# Editing a nanobody against the TrpR-like protein YerC/YecD

The target was the TrpR-like protein YerC/YecD, possibly a single domain of it: MTIDTKISHTDSDALAEALLGMESIEEVKAFLDDLCTPSELRAFAERFKVARLLDEGQLSYREISERTGASTTTVTRVARFLREMPHQGYRRVLDKMKTEKK

The starting nanobody was: QVQLVESGGGLVQAGGSLRLSCAASGFTSTNYVMYWYRQAPGKEREWVAAISSRDGATRYADSVKGRFTISRDNAKNTVYLQMNSLKPEDTAVYYCNVWDLEDPDDPKDYWGQGTQVTVSA

Co-folded model of the target and the binder:
């Protein structure tokens, strides 16, 4: 038997597969609570709230910054992820949430 | 000192092709996105294409899909834009841009000086 000791990109795939296998909000929250420090989770939630507010399109970047506590630099970075990142991760999640609510 | 140098612009007839290059130097990041943007006279700068350093994923603006191809030479830190089936509407100054994401709390944004592309009818 040969043991593979080489670290590979499959570590991030394993994390993604774990998240994909969750069946309830409660399971996801429990996993995130164990996986993240409180500060990490707060930063993730902040960026996602910024993305949601940008997608609604009713607030300026300054207004979003004031409402979320995120810097205007952070708001600008999230906006660029929404529009110009190759993978479109925020866009895909936000579009799914809108479709599922209809 | 990060420097981005574009080349390959010029005058071409409609239906023709050009290949733009952007050479990056002084750049050590392993997590970044390279972009092409363009700005026509009297218009705002617009995004054209992107390629990720991590997995080579690409994305294109709707106006250029199927005509333009972005690619990267990993060994040289050089990105290319192959522009086929050019139209007069593609006339613009084309800018190379790197968005360096190595430090997610402090991303760096670097721009080239641009190269002119003119497409005649």
């Amino acid at each position: 038997m040969t043991i593979d000791t080489k670290i590979s990109h499959t570590d991030s795939d394993a994390l993604a597969e774990a998240l994909l296998g969750m069946e309830s909000i409660e399971e996801v929250k429990a996993f995130l609570d164990d996986l993240c420090t409180p500060s990490e989770l707060r930063a993730f939630a902040e960026r996602f709230k910024v993305a949601r507010l940008l997608d609604e399109g009713q607030l300026s970047y300054r207004e979003i910054s004031e409402r979320t506590g995120a810097s205007t630099t952070t708001v600008t970075r999230v906006a660029r992820f929404l529009r110009e990142m190759p993978h479109q991760g925020y866009r895909r999640v936000l579009d799914k949430m809108k479709t599922e609510k209809k | 000192q990060v420097q981005l140098v574009e080349s390959g612009g010029g005058l071409v007839q409609a239906g023709g092709s050009l290949r733009l290059s952007c050479a990056a130097s002084g750049f050590t990041s392993t997590n970044y996105v390279m972009y092409w943007y363009r700005q026509a006279p009297g218009k705002e700068r617009e995004w054209v294409a992107a390629i990720s350093s991590r997995d080579g994923a690409t994305r294109y603006a709707d106006s250029v899909k199927g005509r333009f191809t972005i690619s990267r030479d990993n060994a040289k830190n050089t990105v290319y834009l192959q522009m086929n089936s050019l139209k007069p509407e593609d006339t613009a100054v084309y800018y190379c841009n790197v968005w360096d994401l190595e430090d997610p709390d402090d991303p760096k944004d670097y721009w080239g000086q641009g190269t002119q592309v003119t497409v005649s009818a």

The site centred on a helical stretch of the target bearing Arg77, Arg80, Phe81 and Arg83, and the loop after it, from Glu84 to Gln88. Residues are numbered sequentially along each chain, without an antibody numbering scheme, and every edit was to the nanobody. All structures and outcomes here were computed, and none was measured.

## Arginine in place of Ala57, leucine in place of Trp99, threonine in place of Pro107

In CDR3, Trp99 lay against the target's Arg77, Arg80, Phe81 and Met85, and Pro107 rested on Arg77. Ala57, in CDR2, grazed Pro86. This mutant was predicted to be harmful, and it could not be placed confidently on the target. Losing the broad indole ring was a plausible cause, though the three edits could not be separated.

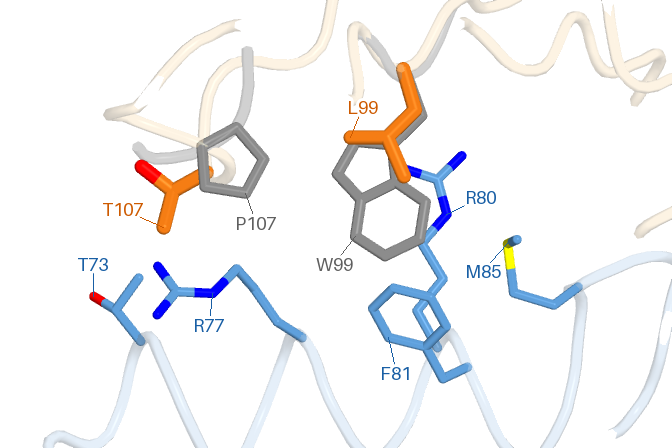
Leucine in place of Trp99 and threonine in place of Pro107, laid onto the earlier pose near Arg77, Arg80 and Phe81, with old side chains gray, new ones orange and target residues blue. These views use one predicted model apiece and draw its polar contacts as dashes; the text follows the consensus of the predictions, so the two can differ.

## Threonine in place of Val33, asparagine in place of Asp55, glycine in place of Arg59

Val33, in CDR1, sat on the target's Met85 and Pro86. In CDR2, Asp55 brushed His87, while Arg59 lay along Pro86 and Gln88, hydrogen-bonding to Gln88 and the Arg83 backbone. Computed binding held about level, so the starting design stayed.

Threonine, shaped much like valine, kept the same partners. Asn55 made no lasting contact, Gly59 only skimmed Pro86, and the framework's Tyr37 stopped packing against the target's Glu84. The arginine's hydrogen bonds were apparently dispensable here.

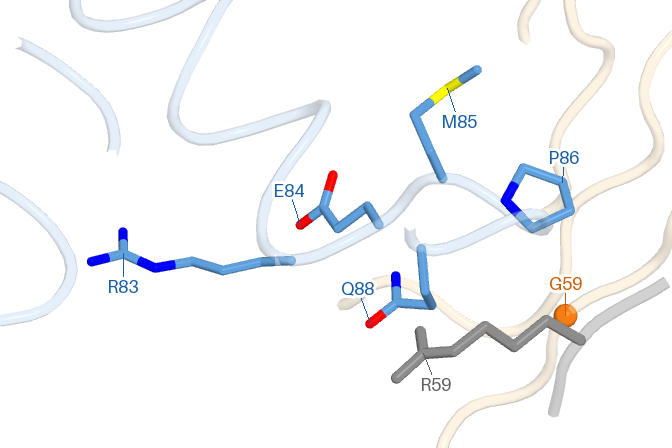
Glycine in place of Arg59, beside the target's Arg83, Pro86 and Gln88.

## Glycine in place of Val33, lysine in place of Tyr35, glutamate in place of Pro104

Val33 covered the target's Met85 and Pro86, and nearby Tyr35 leaned on Arg80 and Glu84, hydrogen-bonding to the latter's backbone. Pro104, in CDR3, just reached Arg77. Computed binding went down, and no reliable pose emerged. Stripping away nonpolar surface and putting a positive charge near the target's Arg80 could both have contributed.

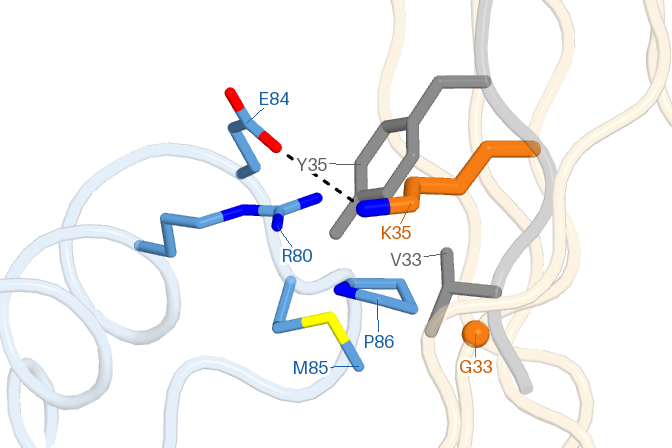
Lysine in place of Tyr35 and glycine in place of Val33, with the target's Arg80, Glu84, Met85 and Pro86.

## Tyrosine in place of Val33, proline in place of Tyr35, glycine in place of Asp55

These edits replaced the valine over the target's Met85 and Pro86, the tyrosine against Arg80 and Glu84, and the aspartate at the edge of His87. Together they were predicted to be helpful, and this mutant became the best design so far.

Tyr33 kept valine's partners and also reached the target's Phe81. Pro35 touched Arg80 and Met85 only lightly, and Gly55 had no steady partner. The nanobody's Trp47 now hydrogen-bonded to the Glu84 backbone, as Tyr35 had. In CDR3, the Pro104 backbone bonded to the target's Arg77, and Pro107 shifted from Arg77 to Thr73. Wider coverage of the nonpolar patch was a likely benefit, but no single edit could be credited.

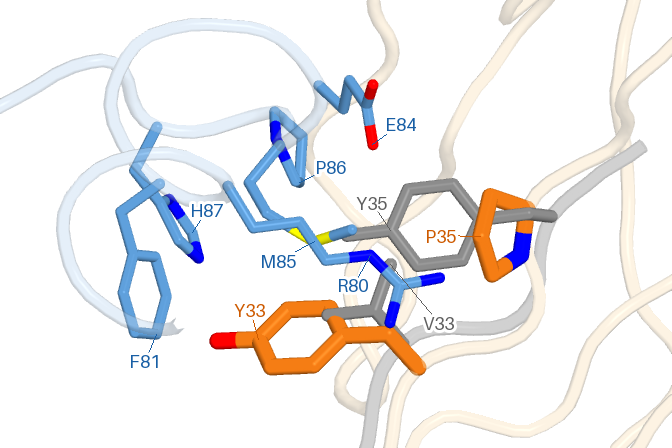
Tyrosine in place of Val33 and proline in place of Tyr35, facing the target's Arg80, Phe81, Met85 and Pro86.

## Lysine in place of Thr30

Thr30, in CDR1, had no regular contact with the target. The edit was predicted to be harmless, but brought no gain and was not kept. Lysine grazed the target's Thr2, and the nanobody's Ser52 settled against His87. Such peripheral contacts seemed to add little.

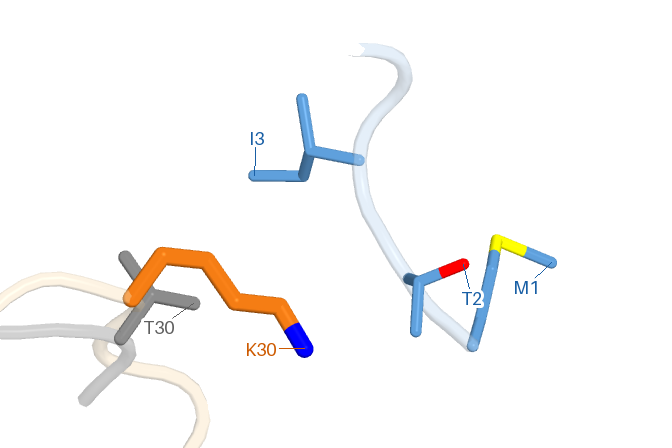
Lysine in place of Thr30, near the target's Met1, Thr2 and Ile3.

## Tyrosine in place of Arg54

Arg54, in CDR2, likewise lacked a steady partner. With tyrosine there, computed binding was essentially unchanged, and arginine stayed. The ring did rest on the target's His9, but a contact so far out on the rim probably buried little surface.

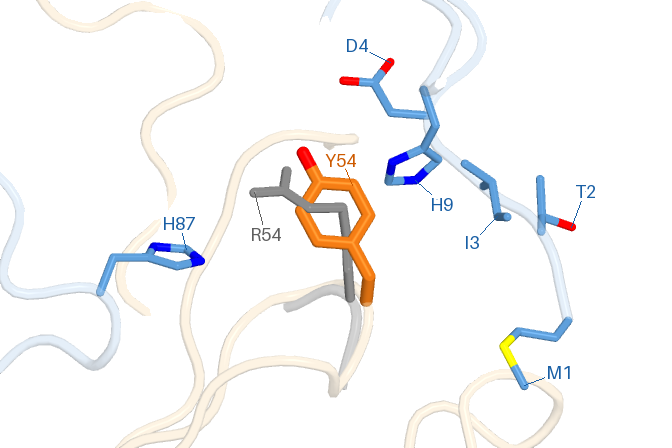
Tyrosine in place of Arg54, with the target's N-terminal residues, His9 and His87.

## Valine in place of Arg54

The same unengaged arginine gave way to a short, branched side chain. This too was predicted to be harmless and was set aside. Valine found no lasting contact, suggesting that neither length nor charge mattered much here.

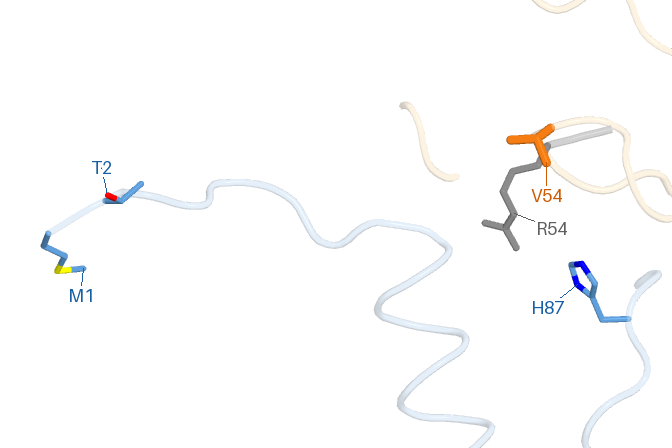
Valine in place of Arg54, with the target's Met1, Thr2 and His87.

## Histidine in place of Arg59

In the best design so far, Arg59 hydrogen-bonded to the backbone of the target's Arg83 and lay against Gln88. Computed binding went up, and the histidine was carried forward.

His59 gave up the Arg83 bond but packed against both Pro86 and Gln88 and hydrogen-bonded to Gln88. The nanobody's Ser52 also came to rest on Pro86. A compact ring with polar nitrogens probably fitted this loop better than a long, flexible chain. Since the earlier glycine mutant had held level, arginine may simply have been contributing little.

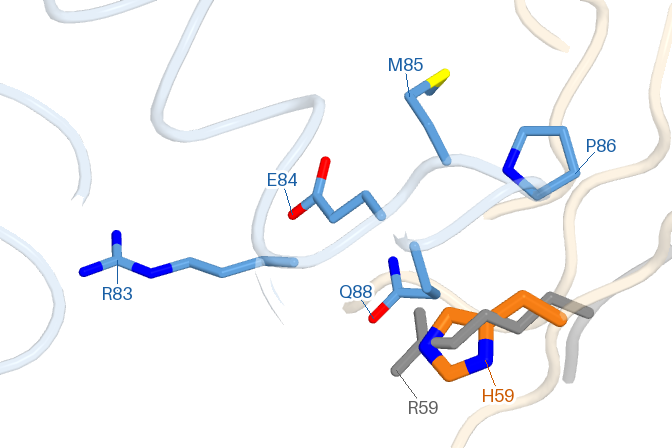
Histidine in place of Arg59, beside the target's Arg83, Pro86 and Gln88.

## Leucine in place of Ile51, threonine in place of Asn97, glutamate in place of Asp109

Two CDR3 residues held the target's Arg80, Asn97 by a hydrogen bond and Asp109 by a salt bridge. Ile51, in CDR2, skimmed Pro86. The combination was predicted to be very harmful.

Glu109 kept the salt bridge and Leu51 still skimmed Pro86, but Thr97 lost hold of Arg80. The nanobody's Pro35 and Ala50 came off the target's Met85, and Trp47 lost its bond to Glu84, although His59 now packed there. The missing asparagine bond was one suspect, but the longer glutamate could also have shifted the fit.

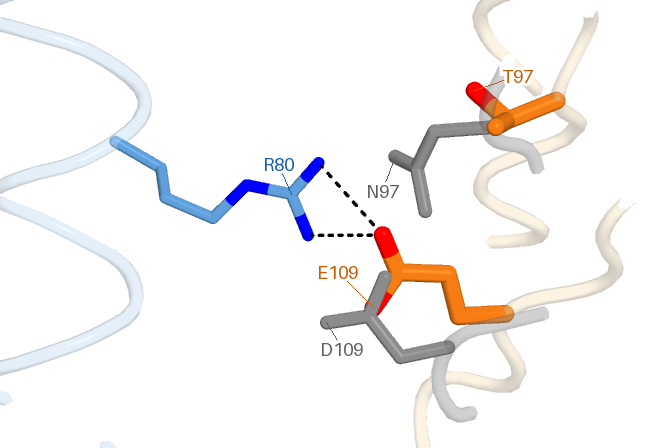
Glutamate in place of Asp109 and threonine in place of Asn97, around the target's Arg80.

## Asparagine in place of Tyr33

Tyr33 spanned the target's Phe81, Met85 and Pro86. With this edit alone, computed binding went down sharply. Asparagine still met Met85 and Pro86 but no longer reached Phe81. The nanobody's Pro35 also left the target's Met85, and Pro104 stopped packing on Arg77. A small polar amide was probably a poor cover for this greasy patch.

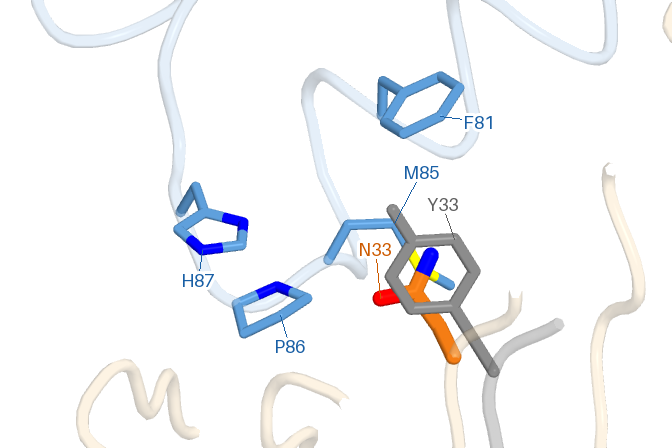
Asparagine in place of Tyr33, over the target's Phe81, Met85 and Pro86.

## Methionine in place of Tyr33, leucine in place of His59, glutamine in place of Trp99

Tyr33 and Trp99 shared the target's Phe81 and Met85, Tyr33 extending to Pro86 and Trp99 to Arg77 and Arg80. His59 engaged Pro86 and Gln88. The mutant was predicted to be severely harmful, with no trustworthy pose. Removing three rings at once probably dismantled much of the packing, though their shares of the loss were unknown.

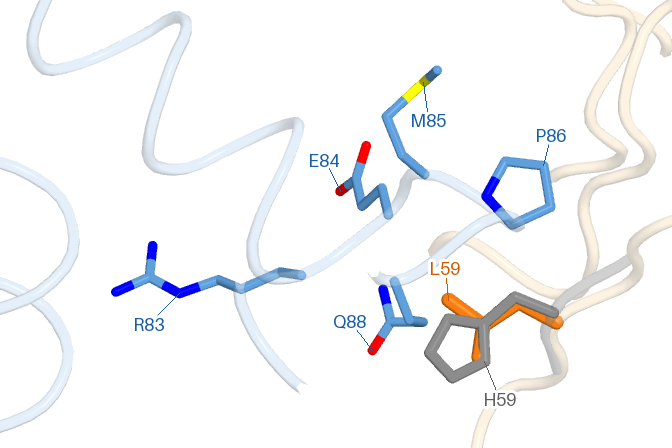
Leucine in place of His59, with the target's Arg83, Pro86 and Gln88.

## Histidine in place of Tyr33

Here a smaller ring replaced the tyrosine lying across the target's Phe81, Met85 and Pro86. Computed binding went down, though less steeply than with asparagine. Histidine kept Met85 and Pro86 but missed Phe81, and the nanobody's Pro35 again lost the target's Met85. A ring seemed to preserve some of the packing, while tyrosine's reach gave more.

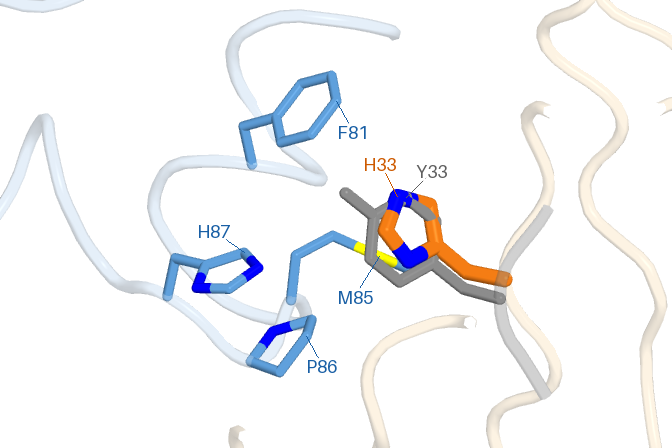
Histidine in place of Tyr33, over the target's Phe81, Met85 and Pro86.

## Serine in place of Thr30

Thr30 still made no steady contact with the target. Dropping its methyl group was predicted to be harmless, and the best design so far stood. Serine was equally unengaged, consistent with a position outside the working interface.

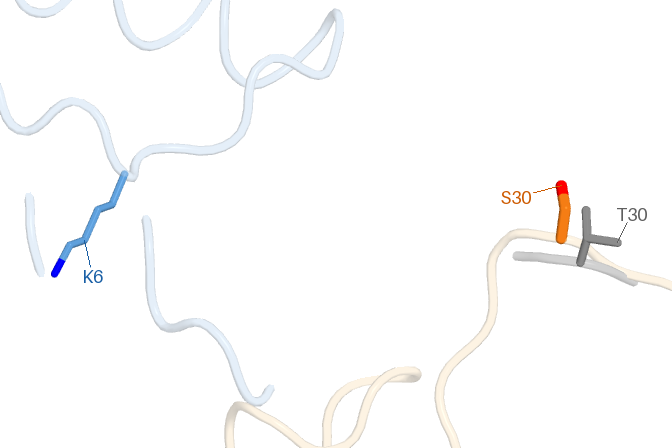
Serine in place of Thr30, with the target's Lys6.

## Leucine in place of Trp99

Trp99, lying across the target's Arg77, Arg80, Phe81 and Met85, was this time changed alone. The edit was predicted to be very harmful. Leucine retained only Arg80, while the nanobody's Pro35 and Pro104 lost their packing on the target's Met85 and Arg77, respectively.

Being hydrophobic was evidently not enough. A flat indole can lie against arginines and nonpolar side chains at once, and leucine probably lacked the span. This loss may also have contributed to the first mutant's result.

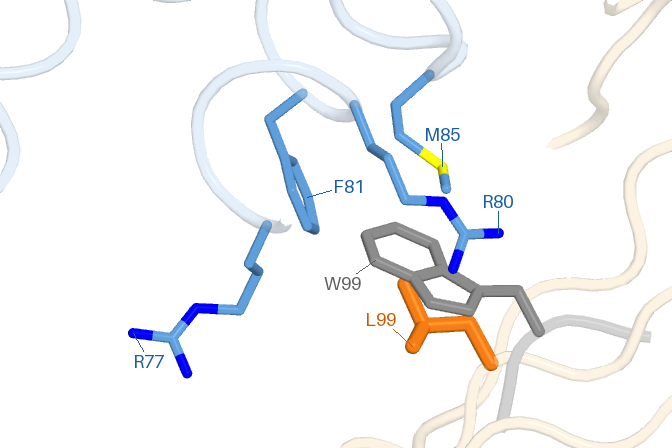
Leucine in place of Trp99, against the target's Arg77, Arg80, Phe81 and Met85.

## Lysine in place of Tyr33, leucine in place of Thr58, glutamine in place of Asn97

Tyr33 covered the target's Phe81, Met85 and Pro86, Asn97 bonded to Arg80, and Thr58, in CDR2, grazed Pro86. Computed binding went down a long way, leaving no dependable pose. A charge on the nonpolar patch was a likely liability, given the other results at position 33, but the other two edits may have added to it.

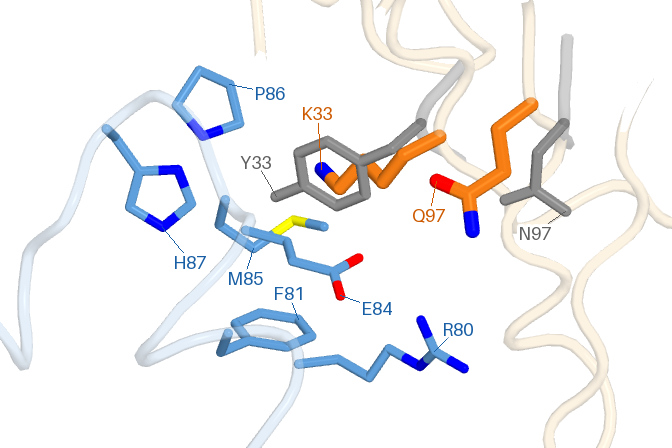
Lysine in place of Tyr33 and glutamine in place of Asn97, near the target's Arg80, Phe81 and Met85.

## Tyrosine in place of Arg54, alongside His59

In the design carrying His59, Arg54 packed against the target's His9 and hydrogen-bonded to it. Tyrosine left computed binding about where it was and was not adopted. It made no steady contact this time, so the link to His9 appeared to count for little.

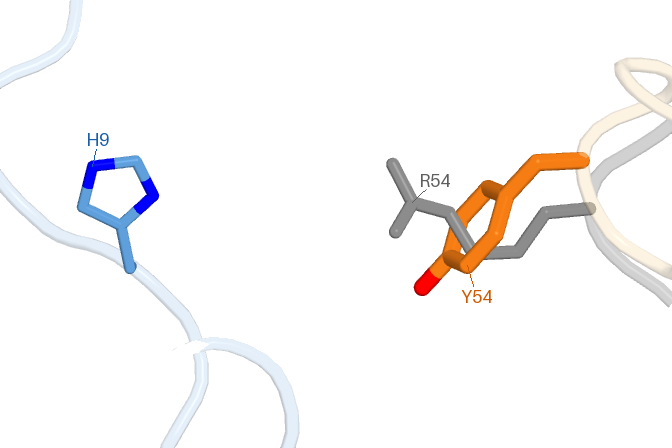
Tyrosine in place of Arg54, with the target's His9.

## Aspartate in place of Asn31, tyrosine in place of Ile51, threonine in place of Asp105

Asn31, in CDR1, had no steady partner. Ile51 skimmed the target's Pro86, and Asp105, in CDR3, brushed Thr73 and Arg77. Together the edits were predicted to be strongly harmful.

Tyr51 still only skimmed Pro86, and Asp31 and Thr105 made no lasting contact. The nanobody's Ala57, Pro104 and Pro107 lost their packing on the target's Pro86, Arg77 and Thr73, respectively. Meanwhile its Tyr33 and Ser52 picked up the target's His87, and His59 met Met85. The edited residues' own contacts did not explain the loss. Position 51 usually points into the nanobody fold, so a bulky ring may have displaced CDR2.

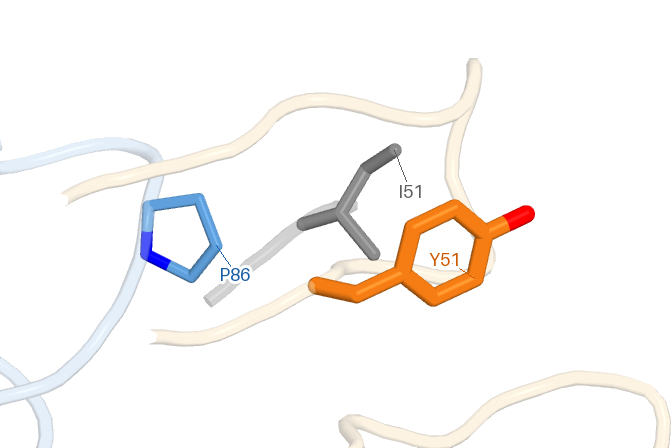
Tyrosine in place of Ile51, near the target's Pro86.

## What this target wants from a binder

The best design overall carried tyrosine in place of Val33, proline in place of Tyr35, glycine in place of Asp55 and histidine in place of Arg59: QVQLVESGGGLVQAGGSLRLSCAASGFTSTNYYMPWYRQAPGKEREWVAAISSRGGATHYADSVKGRFTISRDNAKNTVYLQMNSLKPEDTAVYYCNVWDLEDPDDPKDYWGQGTQVTVSA

Its predicted binding was far better than the starting design's, although the modelled interface was only moderately confident.

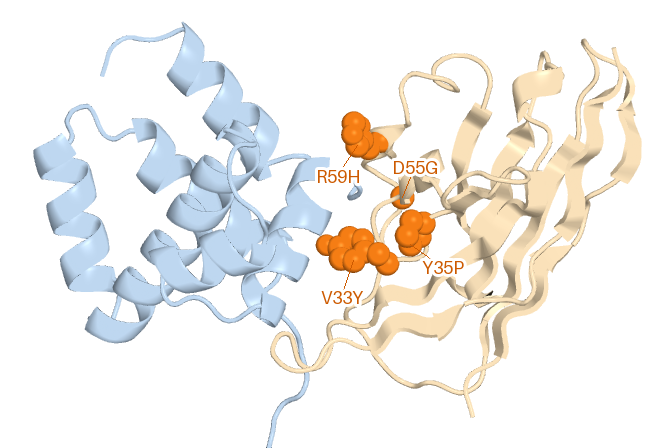
The whole final complex, with the target pale blue, the nanobody pale orange and side chains that differ from the start as orange spheres.

The predictions favored large aromatic side chains over the target's Phe81, Met85 and Pro86. In the nanobody, that meant tyrosine at 33 and tryptophan at 99, which also lay against the target's Arg77 and Arg80. At 59 they favored histidine, a compact ring able to hydrogen-bond to the target's Gln88. Pro35 and Gly55 belonged to the preferred design, but neither was tested alone.

Polar partners surrounded this core, with the nanobody's Asn97, Asp109 and Tyr37 holding the target's Arg80, and its Tyr37 and Trp47 holding Glu84. These seemed worth preserving, though none was edited in isolation. Positions 30 and 54 accepted every replacement tried, without predicted gain. The predictions argued most clearly against trading Tyr33 or Trp99 for something smaller, and suggested caution at 51 and 97, which were changed only in combinations that fared poorly.